The binder covers a largely hydrophobic face of its target, a lipoprotein (the sequence shown may be a single domain of it). Leucine, valine, phenylalanine and proline side chains form this surface, and along one border an exposed strand offers backbone hydrogen bonds. All structures and outcomes here are computed, and none has been tested experimentally.

Target sequence: MATTQVPYSNLVPNSNLLQPAGTALVAAPTNDMQLANAFPELTVLRVSNTDDDTALTFTVKAGDHPPALAAGQGDLAVSVAFGTVQFIGPFESGRFVQSDGSMMFTSSTTTGTVTALKVPRNT

Starting design, a 65-residue minibinder: SNYYDETLIIYNGTEIDFDEESITIRPMRPDESPEEIFAGYEEVPVPEASKKRGMLVRRRKKDDN

In silico complex, binder last:
Amino acid sequence: MATTQVPYSNLVPNSNLLQPAGTALVAAPTNDMQLANAFPELTVLRVSNTDDDTALTFTVKAGDHPPALAAGQGDLAVSVAFGTVQFIGPFESGRFVQSDGSMMFTSSTTTGTVTALKVPRNT
Amino acid sequence: SNYYDETLIIYNGTEIDFDEESITIRPMRPDESPEEIFAGYEEVPVPEASKKRGMLVRRRKKDDN
């Protein structure tokens, strides 16, 4: 059982960046993914499903701290059709941040990538 | 595959343009509207939670042979 680290790609205003390759997906239940030191309200995930016939379920796990537990809203599960890209986010911290300041994700398959994008703060 | 050539996101007063090779980021101008920026783009399904947070997403295919 292992946790794969998903780094941020910071989006810099007035810039042009090479498209990040992303982090290869790892599959539940054996493996999960972590975005350390998260900024949920500034986070957009780009999830690419490169399978040719199988949809994936990408899950953003609910946080384990008291406000998220009390709300009872649970995980956010998103279906990504094969051969497509989905953008997920941004996220409410009260629902999705873990007690250690991270965000946690799972995927049903390994055939794809996830990229965590940090959007600039509103000016 | 079903990939579009370009995806355009508006969030937090920021325009983020994804093509096959790069991401281009710029602030929206004060007198722009999302409708003006999205001219020629198609609506795509996004998770409902994303809509509630004010992220707008549209896509287009490059118009060439």
């Amino acid at each position: 059982m292992a946790t794969t680290q998903v780094p941020y790609s910071n989006l810099v205003p007035n810039s042009n960046l090479l498209q990040p390759a992303g982090t290869a997906l790892v599959a539940a239940p054996t493996n999960d993914m972590q975005l350390a030191n998260a900024f949920p309200e500034l986070t957009v995930l780009r999830v690419s499903n490169t399978d040719d016939d199988t949809a994936l379920t990408f899950t953003v796990k609910a946080g384990d701290h008291p406000p998220a537990l009390a709300a009872g809203q649970g995980d956010l599960a998103v279906s990504v059709a094969f051969g497509t890209v989905q953008f997920i986010g941004p996220f409410e911290s009260g629902r999705f941040v873990q007690s250690d300041g991270s965000m946690m994700f799972t995927s049903s398959t390994t055939t794809g990538t996830v990229t965590a994008l940090k959007v600039p703060r509103n000016t | 595959s079903n990939y579009y050539d370009e995806t355009l996101i508006i969030y937090n007063g920021t325009e983020i343009d994804f093509d096959e090779e790069s991401i281009t980021i710029r602030p929206m101008r004060p007198d722009e509207s999302p409708e003006e920026i999205f001219a020629g783009y198609e609506e795509v399904p996004v998770p409902e939670a994303s809509k509630k947070r004010g992220m707008l997403v549209r896509r287009r295919k490059k118009d060439d042979n």

The binder's third strand pairs with the target's exposed strand, setting I23 and I25 against target L11 and L17. Binder T7, I9, F18 and M55 gather around target F87, while the binder's second helix reaches target L76, G89 and P90. Each round makes one or two substitutions in the parent sequence, meaning the best design so far.

## Round 1: F18E and I23Y

Against the parent sequence, F18E with I23Y is predicted to leave a far poorer binder. In the parent, F18 on the second strand lies against target F87 and L117, and I23 against target L11, L17, Q19 and P20. The variant cannot be placed reliably, so its contacts are unknown. Burying a charged glutamate or crowding in a tyrosine could each be costly, but their effects cannot be separated. Both are dropped.

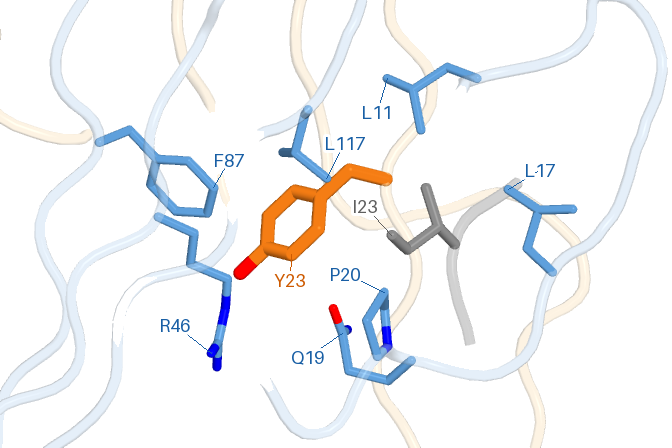
I23Y, with the variant laid onto the earlier design's pose, shows the old side chain in gray, the new in orange and target residues including L11, L17, Q19 and P20 in blue. In every panel, a dashed line is a polar contact in that particular model; only those that persist from model to model count as bonds in the text.

## Round 2: I25L

The I25L variant is modelled to bind more weakly than the parent. Leucine still meets target L11 and V12, but trades target L17 for P13 and P120 and loses the backbone hydrogen bond to target S15. Binder P27 also leaves target N14. Isoleucine branches at its beta carbon, a shape that favors strands and probably fits this site better. I25 stays.

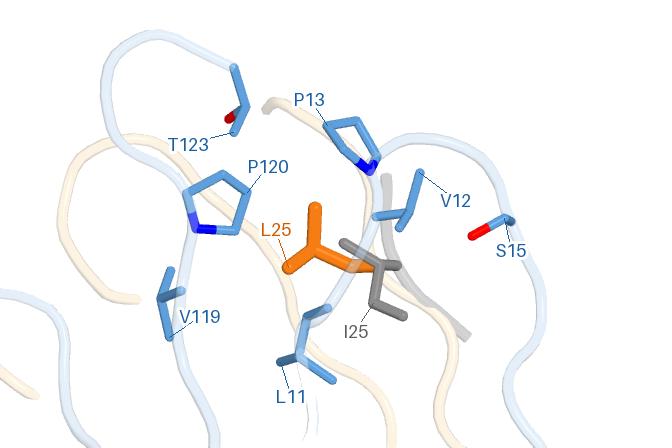
I25L among target L11, V12, P13, S15 and P120.

## Round 3: T14H and M55L

Predicted affinity for the variant with T14H and M55L goes up. On the second strand, threonine only grazes target P120, whereas histidine rests against it, as flat rings often do with proline. In a binder loop, L55 keeps methionine's contacts with target V44 and F87 but gives up G89 and P90. Nearby, binder V57 gains target F87, while binder T24 loses its hydrogen bond to target N16. Either substitution could be responsible, and both are carried forward.

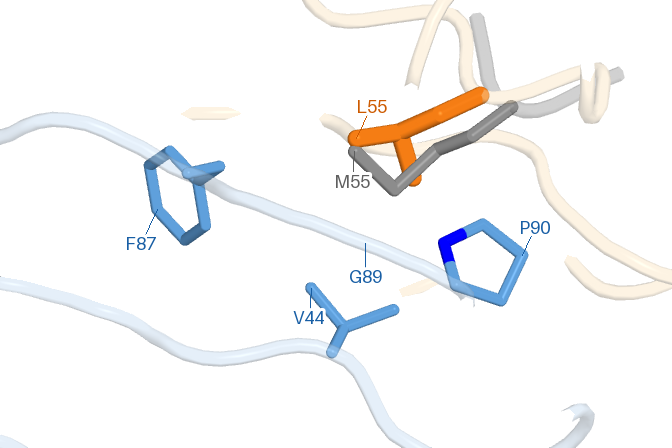
M55L beside target V44, F87, G89 and P90.

## Round 4: V46I

V46I is expected to make the binder hold the target better. Valine and isoleucine alike only skim target Q86 and F87 from this loop, so direct contacts do not explain the gain. The backbone of binder P45 acquires a hydrogen bond to target Q86, although binder L55 and V57 slip from target V44 and F87, respectively. The larger side chain may settle the loop differently. I46 joins the parent sequence.

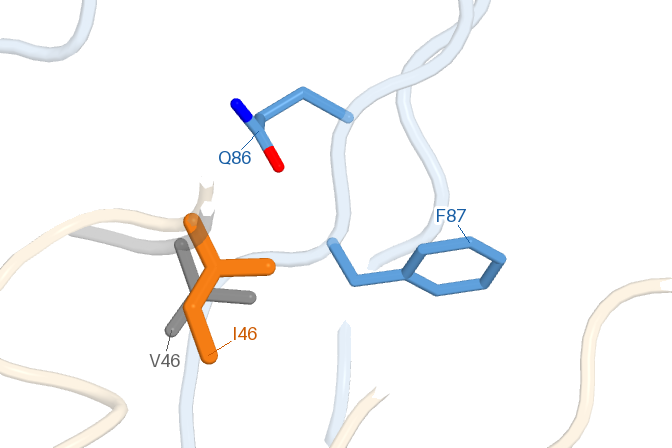
V46I near target Q86 and F87.

## Round 5: V57F

Compared with the parent, V57F is predicted to give a poorer binder. Valine on the fourth strand lies at the fringe of target F87, and phenylalanine makes full contact with it. However, the hydrogen bond from binder P45 to target Q86 disappears, suggesting that the ring disturbs its neighbors. A new hydrophobic contact need not be a net gain, and V57 stays.

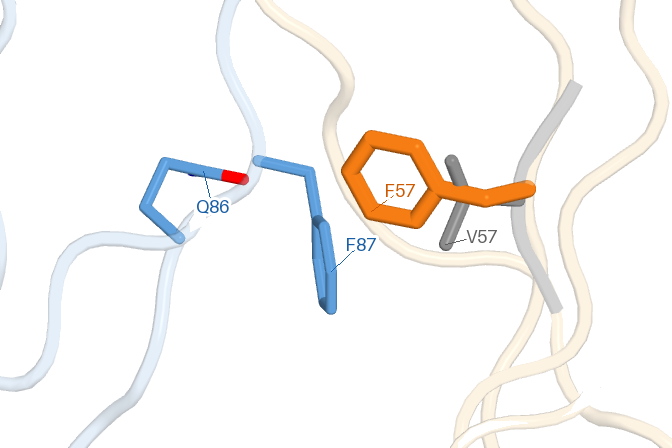
V57F next to target Q86 and F87.

## Round 6: H14T and E20G

The variant with H14T and E20G and its parent are computed to bind about equally. Threonine gives up most of histidine's contact with target P120, and loop position 20 only brushes target Q19 with either residue. Elsewhere, binder Y4 gains target T84, while binder D19 loses its backbone hydrogen bond to target Q19. Histidine may matter little, or the substitutions may offset each other. Neither is kept.

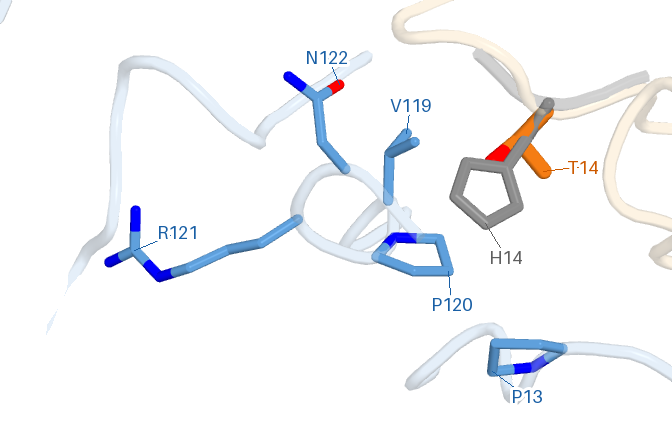
H14T near target P13, V119, P120, R121 and N122.

## Round 7: I46L

Predicted affinity goes down with I46L. Leucine is as peripheral to target Q86 and F87 as isoleucine. The variant even adds contacts, including a hydrogen bond from binder S50 to the backbone of target F87, so the contacts do not explain the decline. Since isoleucine outperforms both valine and leucine, the loop may prefer its combination of size and branching. I46 remains.

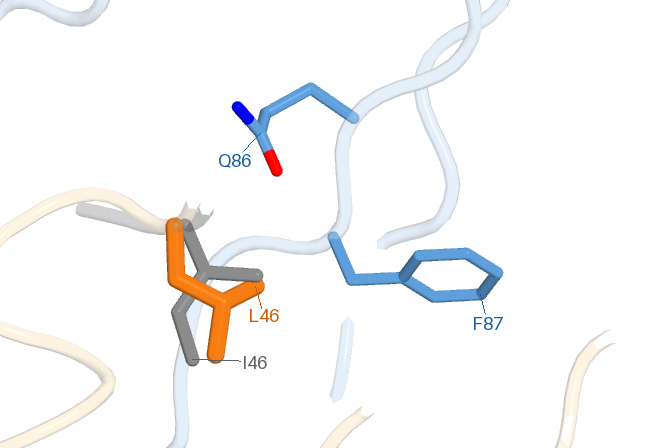
I46L alongside target Q86 and F87.

## Round 8: I23V and S50T

Together, I23V and S50T are expected to make binding much worse. V23 preserves the backbone pairing with target L17 and still touches target Q19, but its shorter side chain no longer lies against L17 or P20. On the second helix, T50 keeps serine's hydrogen bond to the backbone of target G89. Lost packing at position 23 is a plausible cause, though threonine's extra methyl group could also suit the helix poorly. Both are discarded.

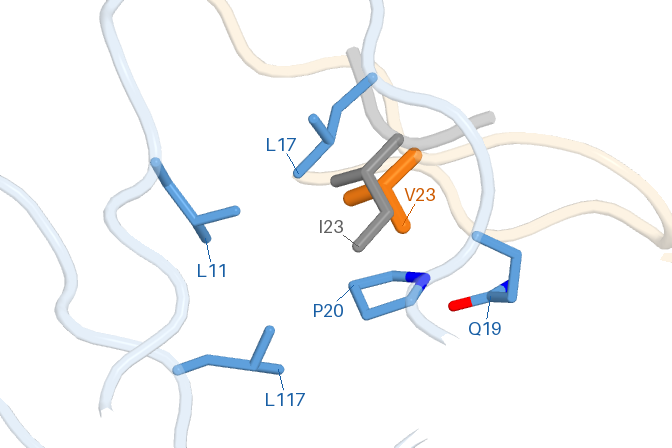
I23V among target L11, L17, Q19, P20 and L117.

## Round 9: Y11I

Against the parent, Y11I is predicted to yield a better binder. On the first strand, isoleucine retains tyrosine's contacts with target P90 and V119 while losing the hydrogen bond to the backbone of target E41. Binder H14, I23 and I25 gain contacts with target P13, L11 and V12, respectively. A compact hydrophobic residue may let the sheet sit more closely, outweighing a hydrogen bond that has to compete with water. I11 is carried forward.

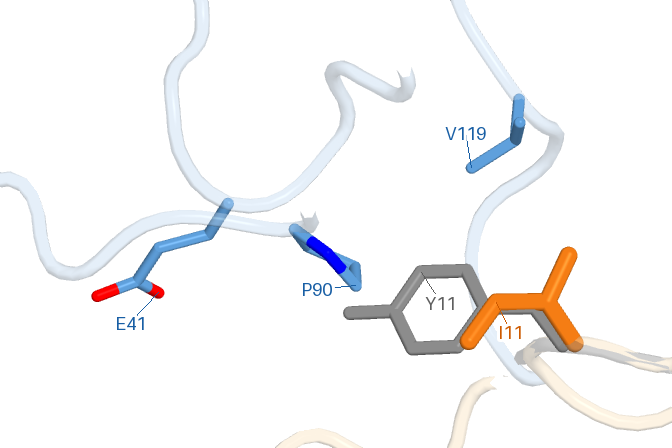
Y11I beside target E41, P90 and V119.

## Round 10: D17T

The D17T variant is modelled to bind less tightly than the parent. Neither residue at this second-strand position has a lasting contact with the target, and the only addition is binder L55 meeting target V44. The interface offers no explanation, so the cause may lie within the binder. D17 stays.

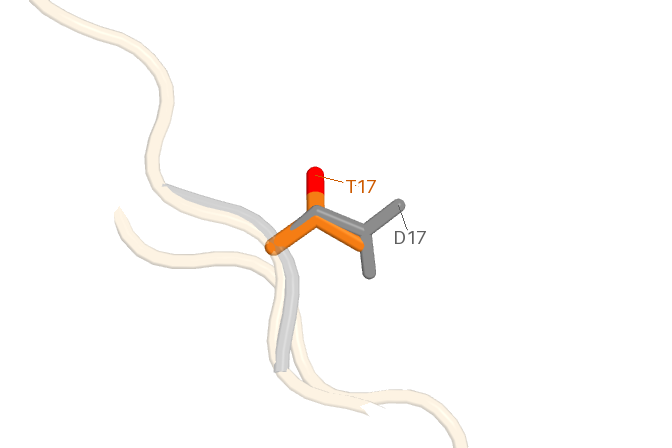
D17T, with no target residue close enough to be drawn.

## Round 11: E20G

Predicted affinity for E20G alone stays about the same. Glutamate hardly reaches target Q19, whereas glycine forms a backbone hydrogen bond to it. Binder D19 loses its own bond to that residue, so the loop seems to swap equivalent interactions. Read with round 6, this suggests that H14 contributes little, which points indirectly to M55L in round 3, although that substitution is not tested alone. The parent keeps E20.

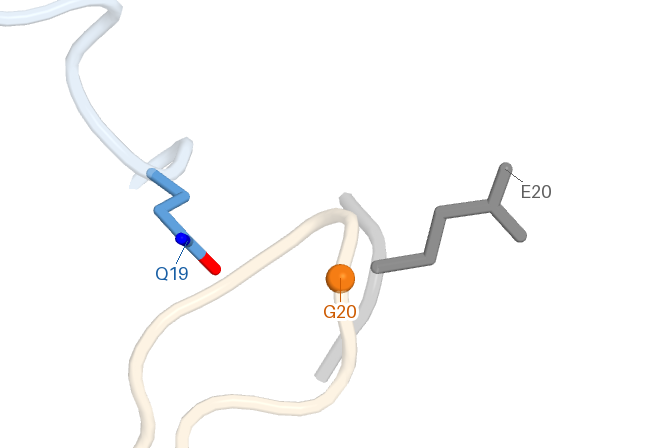
E20G next to target Q19.

## Round 12: R53Y

R53Y is expected to weaken the binder's hold on the target. From the second helix, arginine lies against target P90 and E92, while tyrosine keeps only P90. A long, positively charged side chain probably suits a site where a proline sits near an acidic residue, and a neutral ring cannot play both roles. R53 is retained.

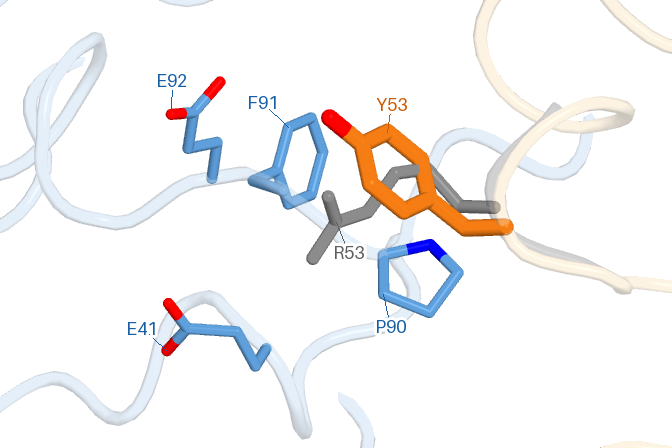
R53Y near target E41, P90, F91 and E92.

## Round 13: I11L and I25M

Relative to the parent, I11L with I25M is predicted to produce a far poorer binder. The binder's new leucine still contacts target P90 and V119. M25 exchanges target V12 for P120 and loses the backbone hydrogen bond to target S15, while binder H14 and P27 part from target P13 and N14, respectively. The resemblance to I25L suggests disturbed strand pairing, but I11L may share the blame. Neither is adopted.

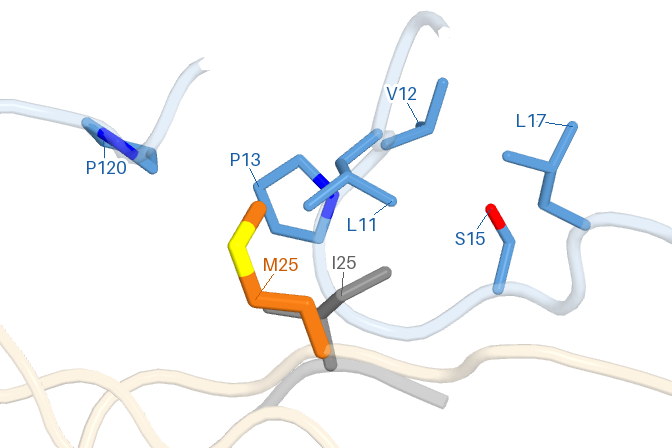
I25M among target L11, V12, P13, S15, L17 and P120.

## Round 14: I23L

The I23L variant and the parent are computed to bind about the same. Leucine maintains the backbone bond to target L17 and the contacts with target L11 and Q19, but loses side-chain contact with L17 and P20. Valine loses those too in round 8, so that loss alone is unlikely to explain the large drop there. Leucine's greater bulk, or the absence of S50T, may make the difference. I23 stays.

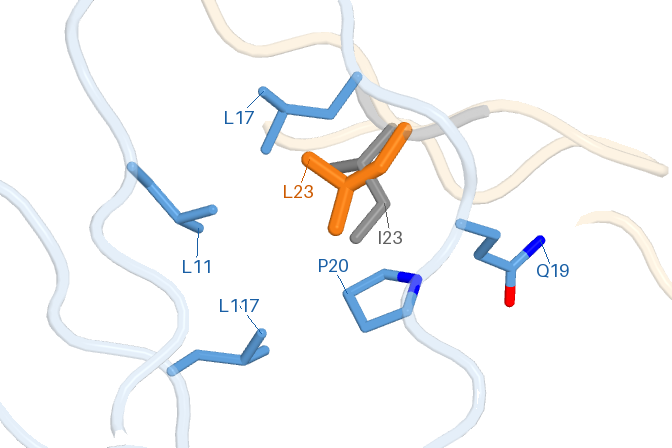
I23L beside target L11, L17, Q19, P20 and L117.

## Round 15: I25F

Predicted affinity for the I25F variant falls sharply. Phenylalanine keeps isoleucine's contacts and backbone bonds, and extends to target V119 and P120. Meanwhile, binder N12 loses its hydrogen bond to the backbone of target P120 and its contact with target N122, and binder H14 leaves target P13. The ring probably displaces these neighbors, again suggesting a site shaped for isoleucine. I25 remains.

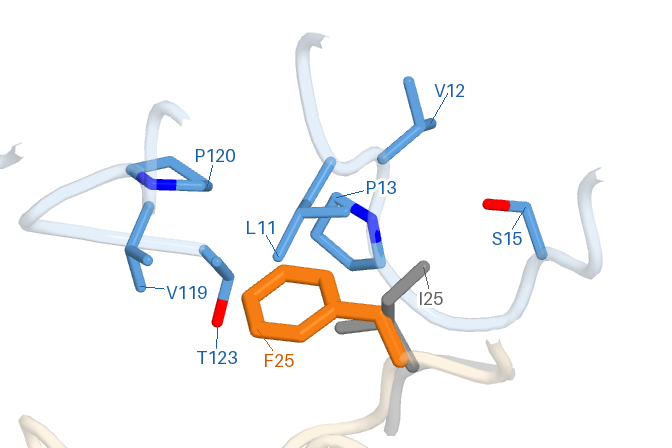
I25F among target L11, V12, P13, V119 and P120.

## Round 16: E20K

E20K is expected to make no real difference to binding. Lysine, like glutamate, makes only glancing contact with target Q19, and the other contacts are unchanged. A position that tolerates both charge reversal and removal of its side chain probably faces solvent. The parent sequence stands.

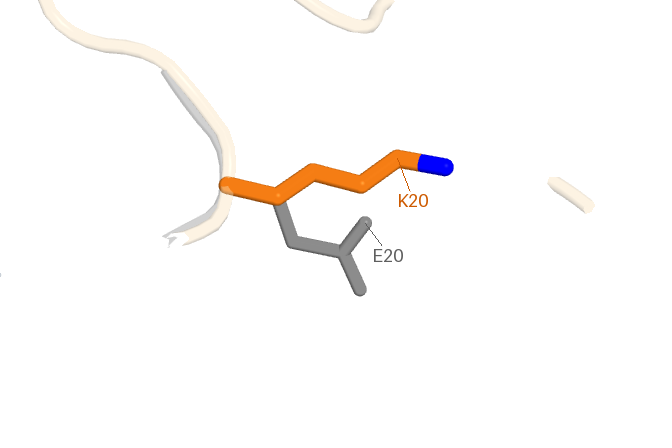
E20K, with no target residue near enough to appear.

## Round 17: F18I and I46L

Against the parent, F18I with I46L is predicted to leave a poorer binder. I18 retains target F87 but falls short of target L117, which phenylalanine reaches, and binder I16 loses target V119. L46 stays at the margin of target Q86 and F87. Because I46L is already unfavorable alone in round 7, the cost of losing the aromatic ring is uncertain. Both are dropped.

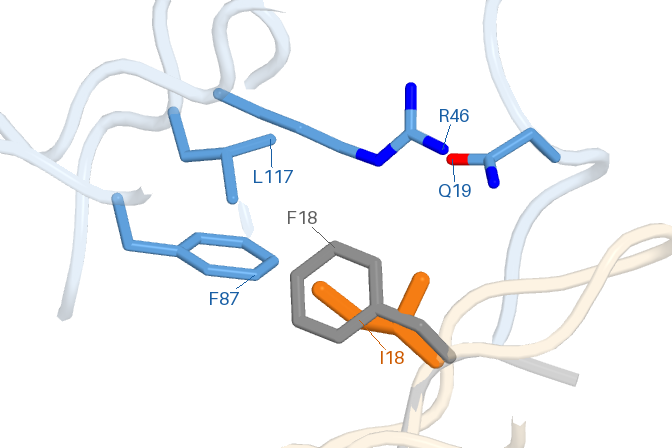
F18I near target Q19, R46, F87 and L117.

## The resulting design

The best design comes from round 9 and carries Y11I, T14H, V46I and M55L. It is predicted to bind far better than the starting design, and its interface is modelled with confidence.

Final sequence: SNYYDETLIIINGHEIDFDEESITIRPMRPDESPEEIFAGYEEVPIPEASKKRGLLVRRRKKDDN

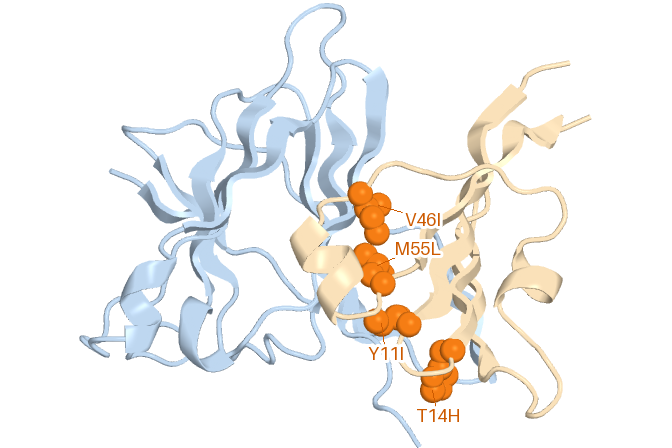
The whole final complex, with the target in pale blue, the binder in pale orange and side chains that differ from the start as orange spheres.

The predictions favor a binder that pairs a strand with the backbone of target N14, S15 and L17 and covers the adjoining hydrophobic face with closely fitted side chains. Binder position 25 prefers isoleucine against target L11, V12 and P13, while position 23 accepts isoleucine or leucine. At binder position 11, isoleucine suits target P90 and V119 better than tyrosine does. Binder F18 bridges target F87 and L117, and T7, I9, L55 and V57 surround the same target phenylalanine, though their separate contributions are mostly untested.

Toward the edge, the predictions favor arginine at binder position 53, beside target P90 and E92. They also favor isoleucine at 46 and aspartate at 17, despite little or no direct contact, while position 20 tolerates glutamate, glycine or lysine. They argue against aromatic replacements at binder positions 25, 53 and 57, and against treating leucine as interchangeable with isoleucine at 25 or 46. On this surface, a side chain that fits without displacing its neighbors appears more useful than one that simply touches more of the target.